# Mutating an antibody Fv against a DUF3303 family protein

The target was a DUF3303 family protein from Chloroflexota.

Target sequence: MKFVLLWSLKAGVDQAKLAEVMRCRGEWKFPEGVRLLAEYWAPQNTPTVIDILEADDATALLVNTVGWIDVMEARIFPVVTWEEGLEKLGRLFA

Starting Fv, numbered sequentially along each chain: VH: EVQLVESGGGLVQPGGSLRLSCAASGFDIFSYHIHWVRQAPGKGLEWVAYIWLRNLNTDYADSVKGRFTISADTSKNTAYLQMNSLRAEDTAVYYCARFGFGDYILNEEDASYWGQGTLVTVSS VL: DIQMTQSPSSLSASVGDRVTITCRASQDISKLLAWYQQKPGKAPKLLIYSADKLKSGVPSRFSGSGSGTDFTLTISSLQPEDFATYYCQQLKDERTTFGQGTKVEIK

This is the structural model for those sequences.
């Protein structure tokens, strides 16, 4: 199942804390049941980071997001590809 | 100032158990990998285990897997190594250490820090 | 796991000698290697990080080089306080591993 995660830096994250965030992101291993499909950094804060993830269930996403709760806020929603959406919605227009 | 202080070593019989502690100061253990590395008398350095609380990952050397458990308590800024089913070959000085990994060492202070070690002797 | 093969296992040298210690990784570790000095009864002391970066406070006679799989620690002019055991460590993987050590002894 695929998800979009929109990450924003919390208020109070200064340059020193951001350097720590970047080191931790570089050392980060995603939890079991979570796979990174794509990651983009935006020139803004809401969001600053966009992740496209594949996860087995919501429990896997919980572990992924709680690890960053000290420095980041996340908005999370499920997504489908064009092909998946077309397959589901195609049954309505047959 | 970054400091790591080990405690809990001592003499134990084969098959016994010990719990080692690593008290950290000058940094938050949540944000760093904490490792145990041991050195048997007259021998080299052997990595034992790590924990990283940020992603809840742990791993162990094959020689200790199933017998040793690494854990941590962020409220005490302390890591632990529970050692069960101890054998004579586990006799060593045990070091707690903090290592940085990958190309993400941005500053010298993220490289490595070691405690002074605690001796574990497993003998009849 | 990434194996680190260090050589020689020991060497004898005189004050003023140039000493070279090598370390080979079983796979490409880029520059993700550290060198340590250890004296009896003491914890390892970091000398070099990221293969070739000298830690502050370490004498400039120490230098590191290499990338990929082959790495070298050089002491340009051995001093009495440099008689110790030296280790390399790979930091590519969290399952970090060390070389077997090189004991540098007085001749």
């Amino acid at each position: 199942m695929k998800f979009v995660l929109l990450w924003s830096l919390k208020a109070g994250v200064d340059q020193a804390k951001l350097a720590e965030v970047m080191r931790c992101r570089g050392e980060w291993k995603f939890p079991e049941g979570v796979r990174l499909l794509a990651e983009y950094w935006a020139p803004q804060n809401t969001p600053t980071v966009i992740d496209i993830l594949e996860a087995d269930d919501a429990t896997a996403l919980l572990v992924n997001t709680v690890g960053w709760i000290d420095v980041m806020e996340a908005r999370i929603f499920p997504v489908v590809t064009w092909e998946e959406g077309l397959e589901k919605l195609g049954r309505l227009f047959a | 100032e970054v400091q790591l202080v080990e405690s809990g070593g001592g003499l134990v019989q084969p098959g016994g158990s010990l719990r080692l502690s690593c008290a950290a100061s000058g940094f938050d253990i949540f944000s760093y990998h904490i490792h145990w590395v041991r050195q048997a008398p007259g021998k080299g350095l052997e990595w034992v285990a790590y924990i990283w609380l940020r992603n809840l990952n742990t791993d162990y050397a094959d020689s200790v897997k199933g017998r040793f458990t690494i854990s941590a308590d962020t409220s005490k800024n302390t890591a632990y190594l529970q050692m069960n089913s101890l054998r004579a070959e586990d006799t060593a000085v045990y070091y707690c250490a903090r290592f940085g990994f990958g190309d993400y060492i941005l500053n010298e202070e993220d490289a490595s820090y070691w405690g002074q070690g605690t001796l574990v002797t497993v003998s009849s | 796991d990434i194996q680190m093969t260090q050589s020689p296992s020991s060497l004898s040298a005189s004050v003023g000698d140039r000493v070279t210690i090598t370390c080979r990784a079983s796979q490409d570790i880029s520059k993700l290697l550290a060198w340590y000095q250890q004296k009896p009864g003491k914890a390892p002391k970091l000398l070099i990080y990221s293969a070739d970066k000298l830690k502050s406070g370490v004498p400039s006679r120490f230098s590191g080089s290499g990338s990929g799989t082959d790495f070298t620690l050089t002491i340009s002019s051995l001093q009495p306080e440099d008689f110790a055991t030296y280790y390399c460590q790979q930091l590519k993987d969290e399952r970090t591993t060390f070389g077997q050590g090189t004991k540098v002894e007085i001749k």

Nothing was measured at the bench; every structure and outcome here was a computational prediction.

## The heavy-chain loops and the target helices

Round 1 combined heavy-chain Arg54His, Tyr104Ile and Leu106Ser. Arg54 had formed salt bridges with target Glu20 and Asp70, hydrogen-bonded to the Gly67 backbone, and packed against Cys24, Trp28, Gly67 and Trp68. Heavy-chain Tyr104 had rested on target Arg23 and Gly26, while heavy-chain Leu106 had no stable partner. The variant ranked far lower than the starting design, which remained the baseline. It could not be placed reliably on the target. A short, mostly neutral histidine probably could not bridge two carboxylates, although the other mutations may have contributed.

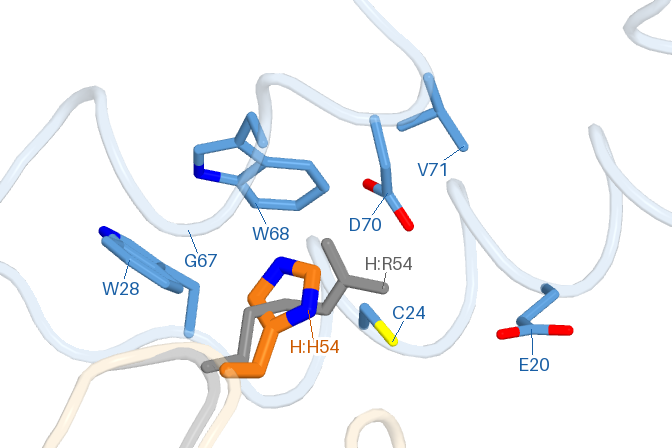
Heavy-chain Arg54His near target Glu20, Gly67 and Asp70, with the old side chain gray, the new one orange and target residues blue. These views use one predicted model apiece and draw its polar contacts as dashes; the text counts only contacts that most of the models share.

Round 2 introduced heavy-chain Tyr32Trp, Asn55Gly and Leu106Trp. The tyrosine had lain against target Arg23 and the asparagine against target Trp28; the leucine had made no lasting contact. Predicted binding was improved, and all three mutations entered the baseline. The new Trp32 stayed on target Arg23, the glycine only grazed target Trp28, and heavy-chain Trp106 reached target Ala19, Met22 and Arg23. Covering that helix with an indole plausibly outweighed losses elsewhere, including a backbone hydrogen bond from heavy-chain Phe101 to target Glu27, but no mutation was tested alone.

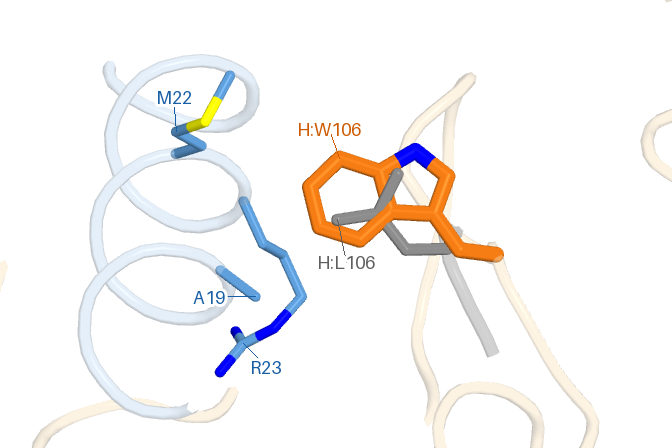
Heavy-chain Leu106Trp with target Ala19, Met22 and Arg23.

## Around target Glu27, Trp28 and Lys29

Round 3 made heavy-chain Gly55Leu and Leu56Gln, where the old residues had brushed target Trp28 and Val63, respectively. The pair was expected to reduce affinity. Leu55 lay against target Trp28 and Lys29, and the glutamine found no steady partner. Meanwhile, heavy-chain Arg54 lost its salt bridge to target Glu20, and heavy-chain Trp106 left target Ala19 and Arg23. Bulk in place of glycine may have shifted the binder, trading established contacts for local ones.

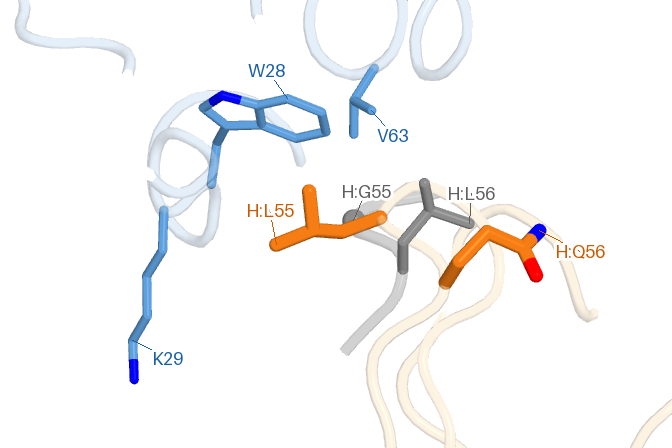
Heavy-chain Gly55Leu and Leu56Gln with target Trp28, Lys29 and Val63.

Round 4 paired heavy-chain Phe101Leu with light-chain Glu94Asp. The phenylalanine had touched target Glu27, and the glutamate had formed a salt bridge with target Lys29. This design ranked lower than the baseline. Both replacements kept those interactions, so the contacts did not explain the decline.

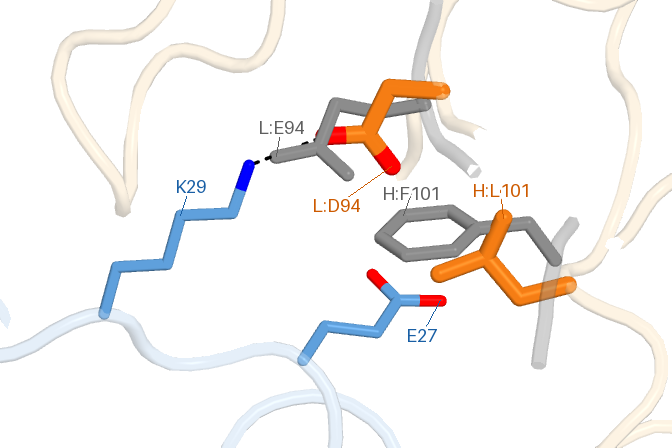
Heavy-chain Phe101Leu and light-chain Glu94Asp with target Glu27 and Lys29.

Round 5 tested heavy-chain Gly55His, Leu56Phe and Tyr104His. The first two positions had only skimmed target Trp28 and Val63, while the tyrosine had covered target Arg23 and Gly26. Predicted binding was reduced. His55 met target Trp28, Lys29 and Pro31 and hydrogen-bonded to the Lys29 backbone, and the phenylalanine reached target Val66. However, heavy-chain His104 had no stable contact, and heavy-chain Trp106 again left target Ala19 and Arg23. As in round 3, gains in CDR-H2 seemed to come at the expense of CDR-H3.

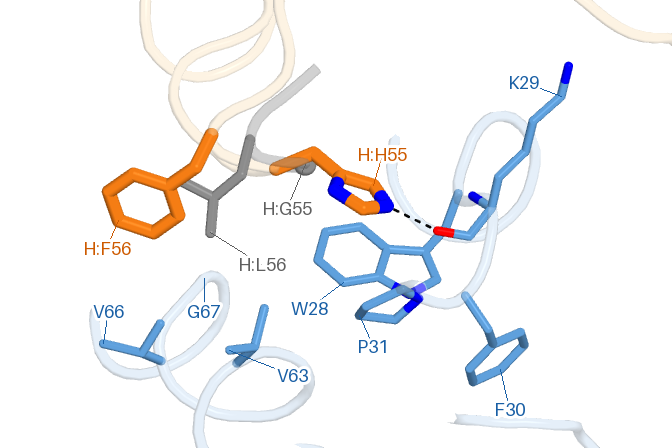
Heavy-chain Gly55His and Leu56Phe with target Trp28, Lys29, Pro31, Val63 and Val66.

Round 6 exchanged aromatics through heavy-chain Tyr50Trp and Trp52Phe. Tyr50 had made no consistent contact, whereas Trp52 had sat against target Cys24, Glu27 and Trp28. The change was predicted to be advantageous, and both mutations were carried forward. Trp50 stayed off the target, and Phe52 kept target Cys24 and Glu27 but released Trp28. Heavy-chain His33 regained a hydrogen bond to target Glu27, while heavy-chain Phe30 lost touch with target Asp70. The smaller ring at heavy-chain position 52 may have let that glutamate settle, though an indirect effect of Trp50 was also possible.

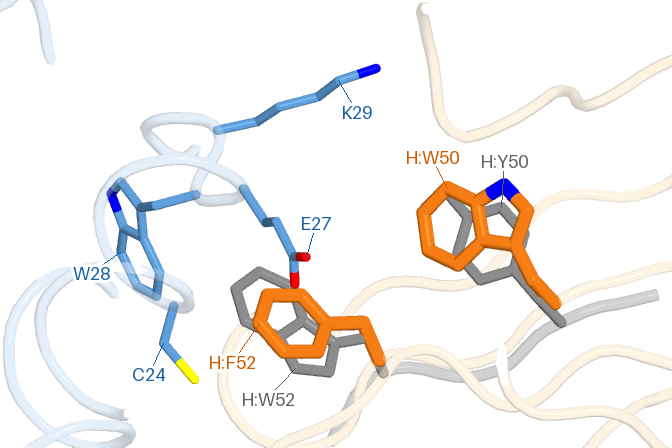
Heavy-chain Trp52Phe and Tyr50Trp with target Cys24, Glu27, Trp28 and Lys29.

## From target Glu20 and Asp70 to Glu27

Round 7 brought in heavy-chain Ser31Tyr and the reversion Phe52Trp. The serine had hydrogen-bonded to target Glu20 and, through its backbone, to target Arg23; the phenylalanine had contacted target Cys24 and Glu27. Together they were predicted to be severely damaging. Tyr31 kept the backbone bond but hydrogen-bonded to target Asp70 instead of Glu20, and the tryptophan recovered target Trp28. Heavy-chain Arg54 lost its bridge to target Glu20, and heavy-chain His33 its bond to target Glu27. The larger side chains probably disturbed this polar network.

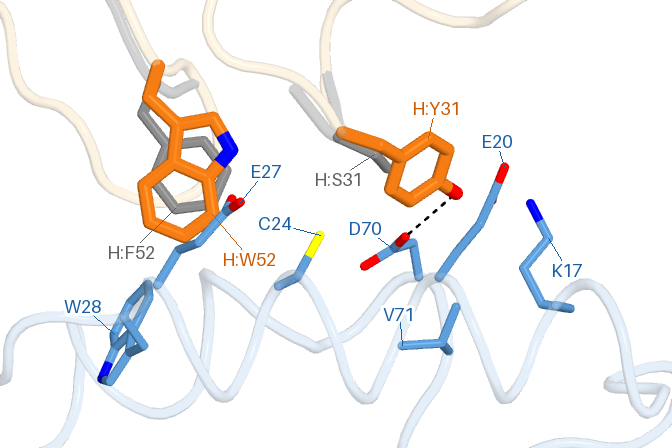
Heavy-chain Ser31Tyr and Phe52Trp with target Glu20, Cys24, Glu27, Trp28 and Asp70.

Round 8 joined the heavy-chain reversion Trp32Tyr to light-chain Glu94Tyr. The tryptophan had leaned on target Arg23, and the glutamate had paired with target Lys29. Predicted binding was sharply reduced. Heavy-chain Tyr32 still touched target Arg23 and added a hydrogen bond, while light-chain Tyr94 exchanged the salt bridge for packing and a bond to the backbone of target Glu27. Heavy-chain Phe101 and Trp106 came away from target Glu27 and Arg23, respectively. The new hydrogen bonds apparently did not make up for these losses.

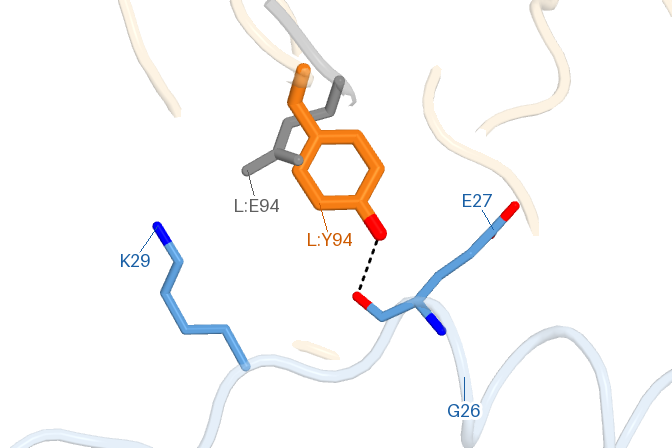
Light-chain Glu94Tyr with target Gly26, Glu27 and Lys29.

Round 9 applied heavy-chain Arg54Ser and Tyr104Val. The arginine had linked target Glu20, Asp70 and the Gly67 backbone, and the tyrosine had lain over target Arg23 and Gly26. The design ranked much lower, and no dependable binding arrangement emerged. Serine lacks both the charge and the reach of arginine, a likely cause that could not be separated from the effect of the valine.

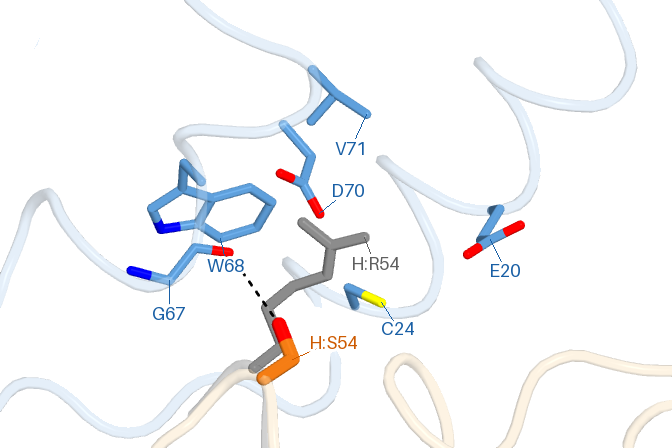
Heavy-chain Arg54Ser with target Glu20, Cys24, Gly67, Trp68 and Asp70.

Round 10 combined heavy-chain Ser31Tyr with Tyr104Ser. The original serine had bonded to target Glu20 and Arg23, and the original tyrosine had touched target Arg23 and Gly26. These mutations were expected to reduce affinity greatly. Heavy-chain Tyr31 formed hydrogen bonds with target Lys17 and Asp70, and heavy-chain Ser104 with target Glu27, yet heavy-chain Arg54 lost its bridge to target Glu20. Both Ser31Tyr variants shared that loss, suggesting that a large ring here intruded on the arginine's acidic site.

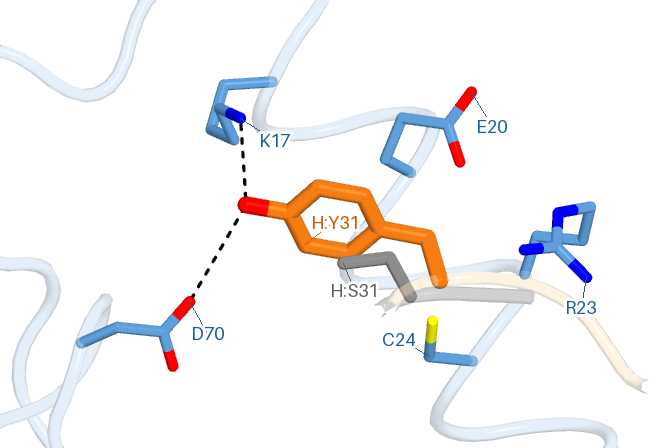
Heavy-chain Ser31Tyr with target Lys17, Glu20, Arg23, Cys24 and Asp70.

Round 11 comprised heavy-chain Phe30Ser, Phe52Ile and Arg54Trp. The first phenylalanine had rested on target Gly67, the second on target Cys24 and Glu27, and the arginine had spanned target Glu20 and Asp70. The set was predicted to be highly damaging, leaving the binder's placement uncertain. Tryptophan offered bulk without positive charge, which presumably suited the acidic site poorly; removing both phenyl rings may have added to the cost.

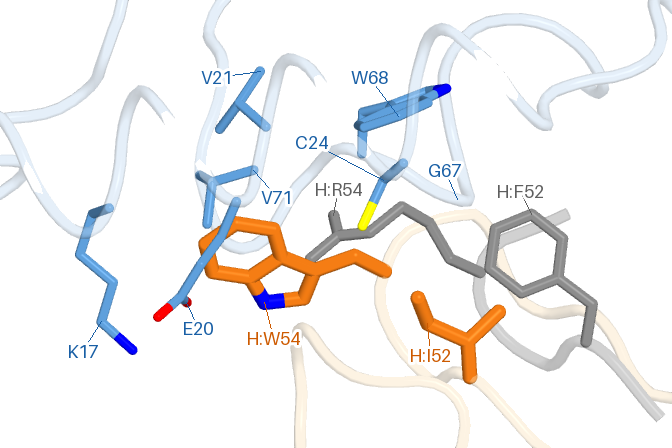
Heavy-chain Arg54Trp and Phe52Ile with target Glu20, Cys24, Gly67 and Trp68.

## Target Arg23, Gly26 and their surroundings

Round 12 examined heavy-chain Phe30Arg and Tyr104Leu, replacing one ring that had touched target Gly67 and another that had touched target Arg23 and Gly26. The variant ranked far lower than the baseline. The leucine preserved the tyrosine's contacts, and the arginine gained a salt bridge to target Asp70 and a hydrogen bond to the Gly67 backbone. But heavy-chain Asp28 now lay near target Glu20 and Asp70, and heavy-chain Trp106 lost target Arg23. Repulsion between the acids, with the lost packing, may have outweighed the new bridge.

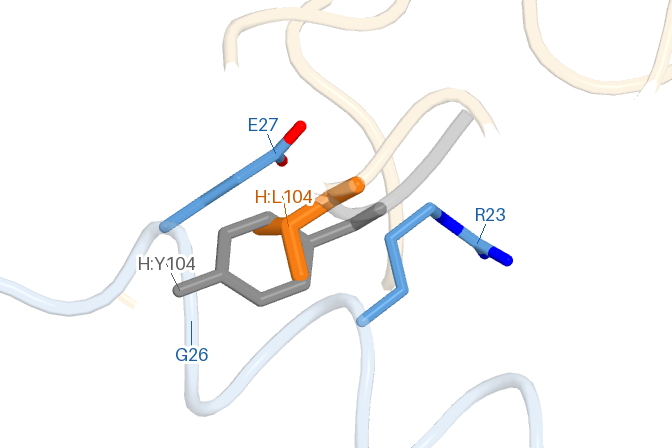
Heavy-chain Tyr104Leu with target Arg23, Gly26 and Glu27.

Round 13 paired heavy-chain Tyr104Asn with light-chain Glu94Ala. The tyrosine had covered target Arg23 and Gly26, and the glutamate had bridged to target Lys29. Predicted binding was essentially unchanged, and the baseline was kept. The asparagine maintained the tyrosine's contacts, while the alanine had no steady partner. Unless opposing effects cancelled, neither the aromatic ring nor this salt bridge was essential. Charge pairs often add little when water can solvate both partners.

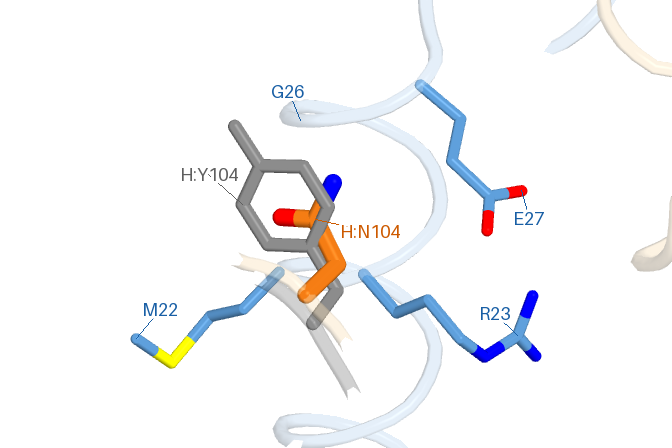
Heavy-chain Tyr104Asn with target Met22, Arg23, Gly26 and Glu27.

## CDR-H2 beside target Cys24 and Trp28

Round 14 introduced heavy-chain Phe52Pro and Gly55Ala. The phenylalanine had packed against target Cys24 and Glu27, and the glycine had just reached target Trp28. A large reduction in affinity was predicted. The alanine settled against target Trp28, but the proline made no stable contact, and heavy-chain Arg54 lost its bridge to target Glu20. Removing the aromatic ring and restricting the backbone on both sides of that arginine probably displaced it.

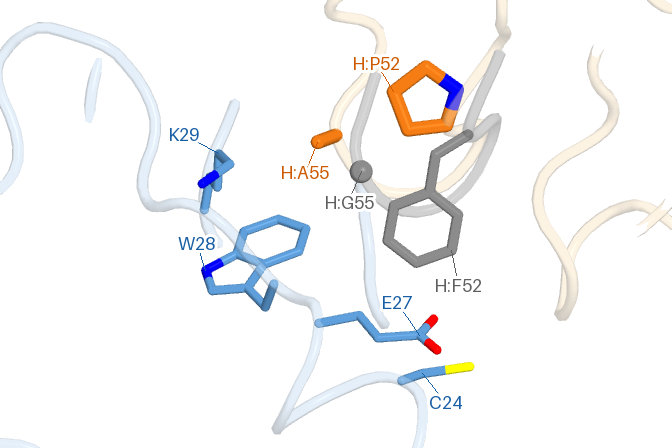
Heavy-chain Phe52Pro and Gly55Ala with target Cys24, Glu27, Trp28 and Lys29.

Round 15 made heavy-chain Phe52Tyr, Arg54Tyr and Gly55Lys. In order, the old residues had contacted target Cys24 and Glu27, bridged target Glu20 and Asp70, and grazed target Trp28. This design ranked far lower and gave no trustworthy model of the complex. Loss of the arginine was again the likeliest reason, and a lysine next door did not rescue the combination.

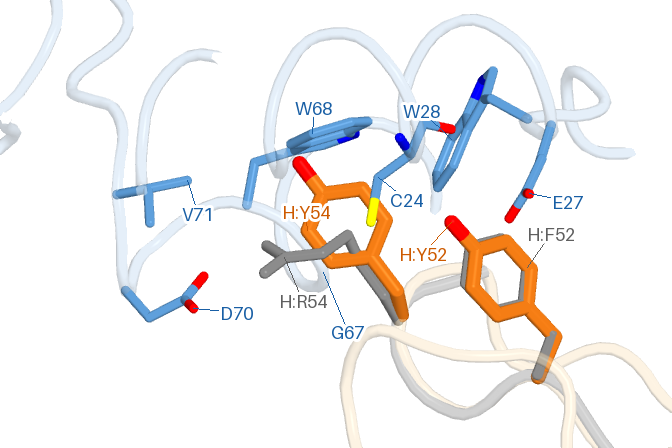
Heavy-chain Arg54Tyr and Phe52Tyr, overlaid on the baseline's pose, with target Cys24, Glu27, Gly67 and Asp70.

## CDR-H3 and its neighbouring loops

Round 16 combined heavy-chain Gly100Pro with light-chain Glu94Asp. The glycine had lacked a steady contact, and the glutamate had paired with target Lys29. The mutations were expected to enhance affinity, and both joined the baseline. The aspartate kept the salt bridge. The proline only brushed target Glu27, but neighbouring heavy-chain Phe101 recovered its backbone hydrogen bond to that residue. Proline may have held the loop in a suitable shape. Glu94Asp had also appeared in the lower-ranked round 4, which pointed toward the proline without isolating it.

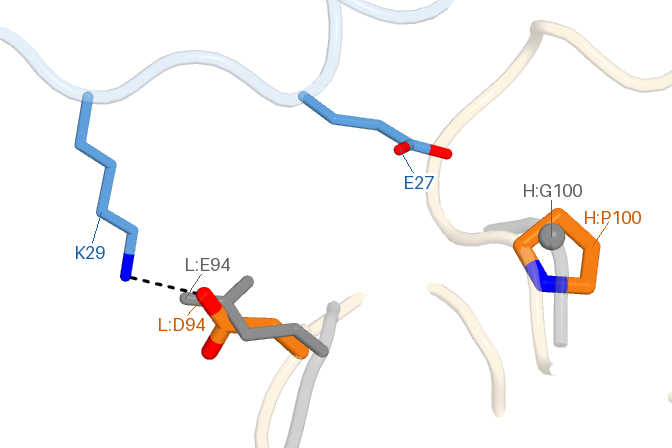
Light-chain Glu94Asp and heavy-chain Gly100Pro with target Glu27 and Lys29.

Round 17 tested heavy-chain Phe30His, Trp32Glu and Tyr104Thr. By then the phenylalanine only skimmed target Gly67 and Asp70; the tryptophan lay on target Arg23, and the tyrosine on target Arg23 and Gly26. Predicted binding was reduced. The histidine remained marginal, the glutamate formed a salt bridge with target Arg23, and the threonine kept that arginine but lost target Gly26. Heavy-chain Phe52 also lost target Glu27. A new charge pair seemed a poor exchange for the packing surrendered.

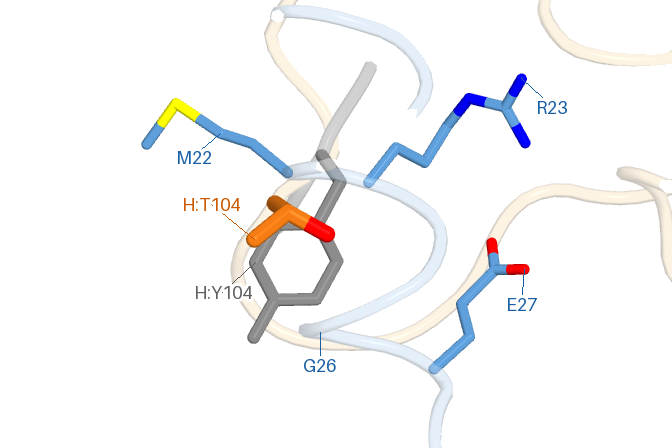
Heavy-chain Tyr104Thr with target Met22, Arg23, Gly26 and Glu27.

## The whole interface

The best design came from round 16. It carried heavy-chain Tyr32Trp, Tyr50Trp, Trp52Phe, Asn55Gly, Gly100Pro and Leu106Trp, plus light-chain Glu94Asp. It ranked far higher than the start, with a confidently predicted interface.

Final Fv: VH: EVQLVESGGGLVQPGGSLRLSCAASGFDIFSWHIHWVRQAPGKGLEWVAWIFLRGLNTDYADSVKGRFTISADTSKNTAYLQMNSLRAEDTAVYYCARFPFGDYIWNEEDASYWGQGTLVTVSS VL: DIQMTQSPSSLSASVGDRVTITCRASQDISKLLAWYQQKPGKAPKLLIYSADKLKSGVPSRFSGSGSGTDFTLTISSLQPEDFATYYCQQLKDDRTTFGQGTKVEIK

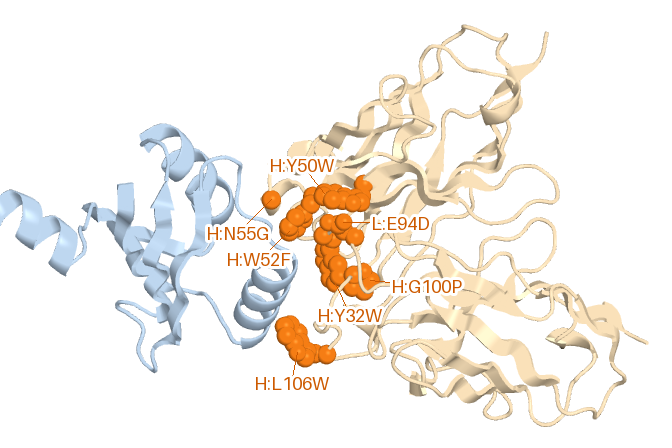
The final complex, with the target pale blue, the binder pale orange and side chains that differ from the start as orange spheres.

The predictions favored an arginine at heavy-chain position 54, between target Glu20 and Asp70. Every variant that replaced it lacked a reliable pose, though each carried other mutations. Around it on the heavy chain, they favored a small polar Ser31, a phenyl ring at 52 and glycine at 55. Along the target helix from Ala19 to Arg23, they favored broad aromatic packing from heavy-chain Trp32 and Trp106. Target Glu27 was best served by hydrogen bonds from heavy-chain His33 and the Phe101 backbone, with Pro100 alongside. Heavy-chain position 104 and light-chain position 94 appeared more permissive, since asparagine and alanine there were predicted to be tolerated together.

The predictions disfavored designs with added bulk at heavy-chain 31 or 55, proline at heavy-chain 52, or a binder acid drawn close to target Glu20 and Asp70. Whatever contacts a variant gained, it ranked lower whenever heavy-chain Arg54 lost target Glu20 or heavy-chain Trp106 lost target Arg23.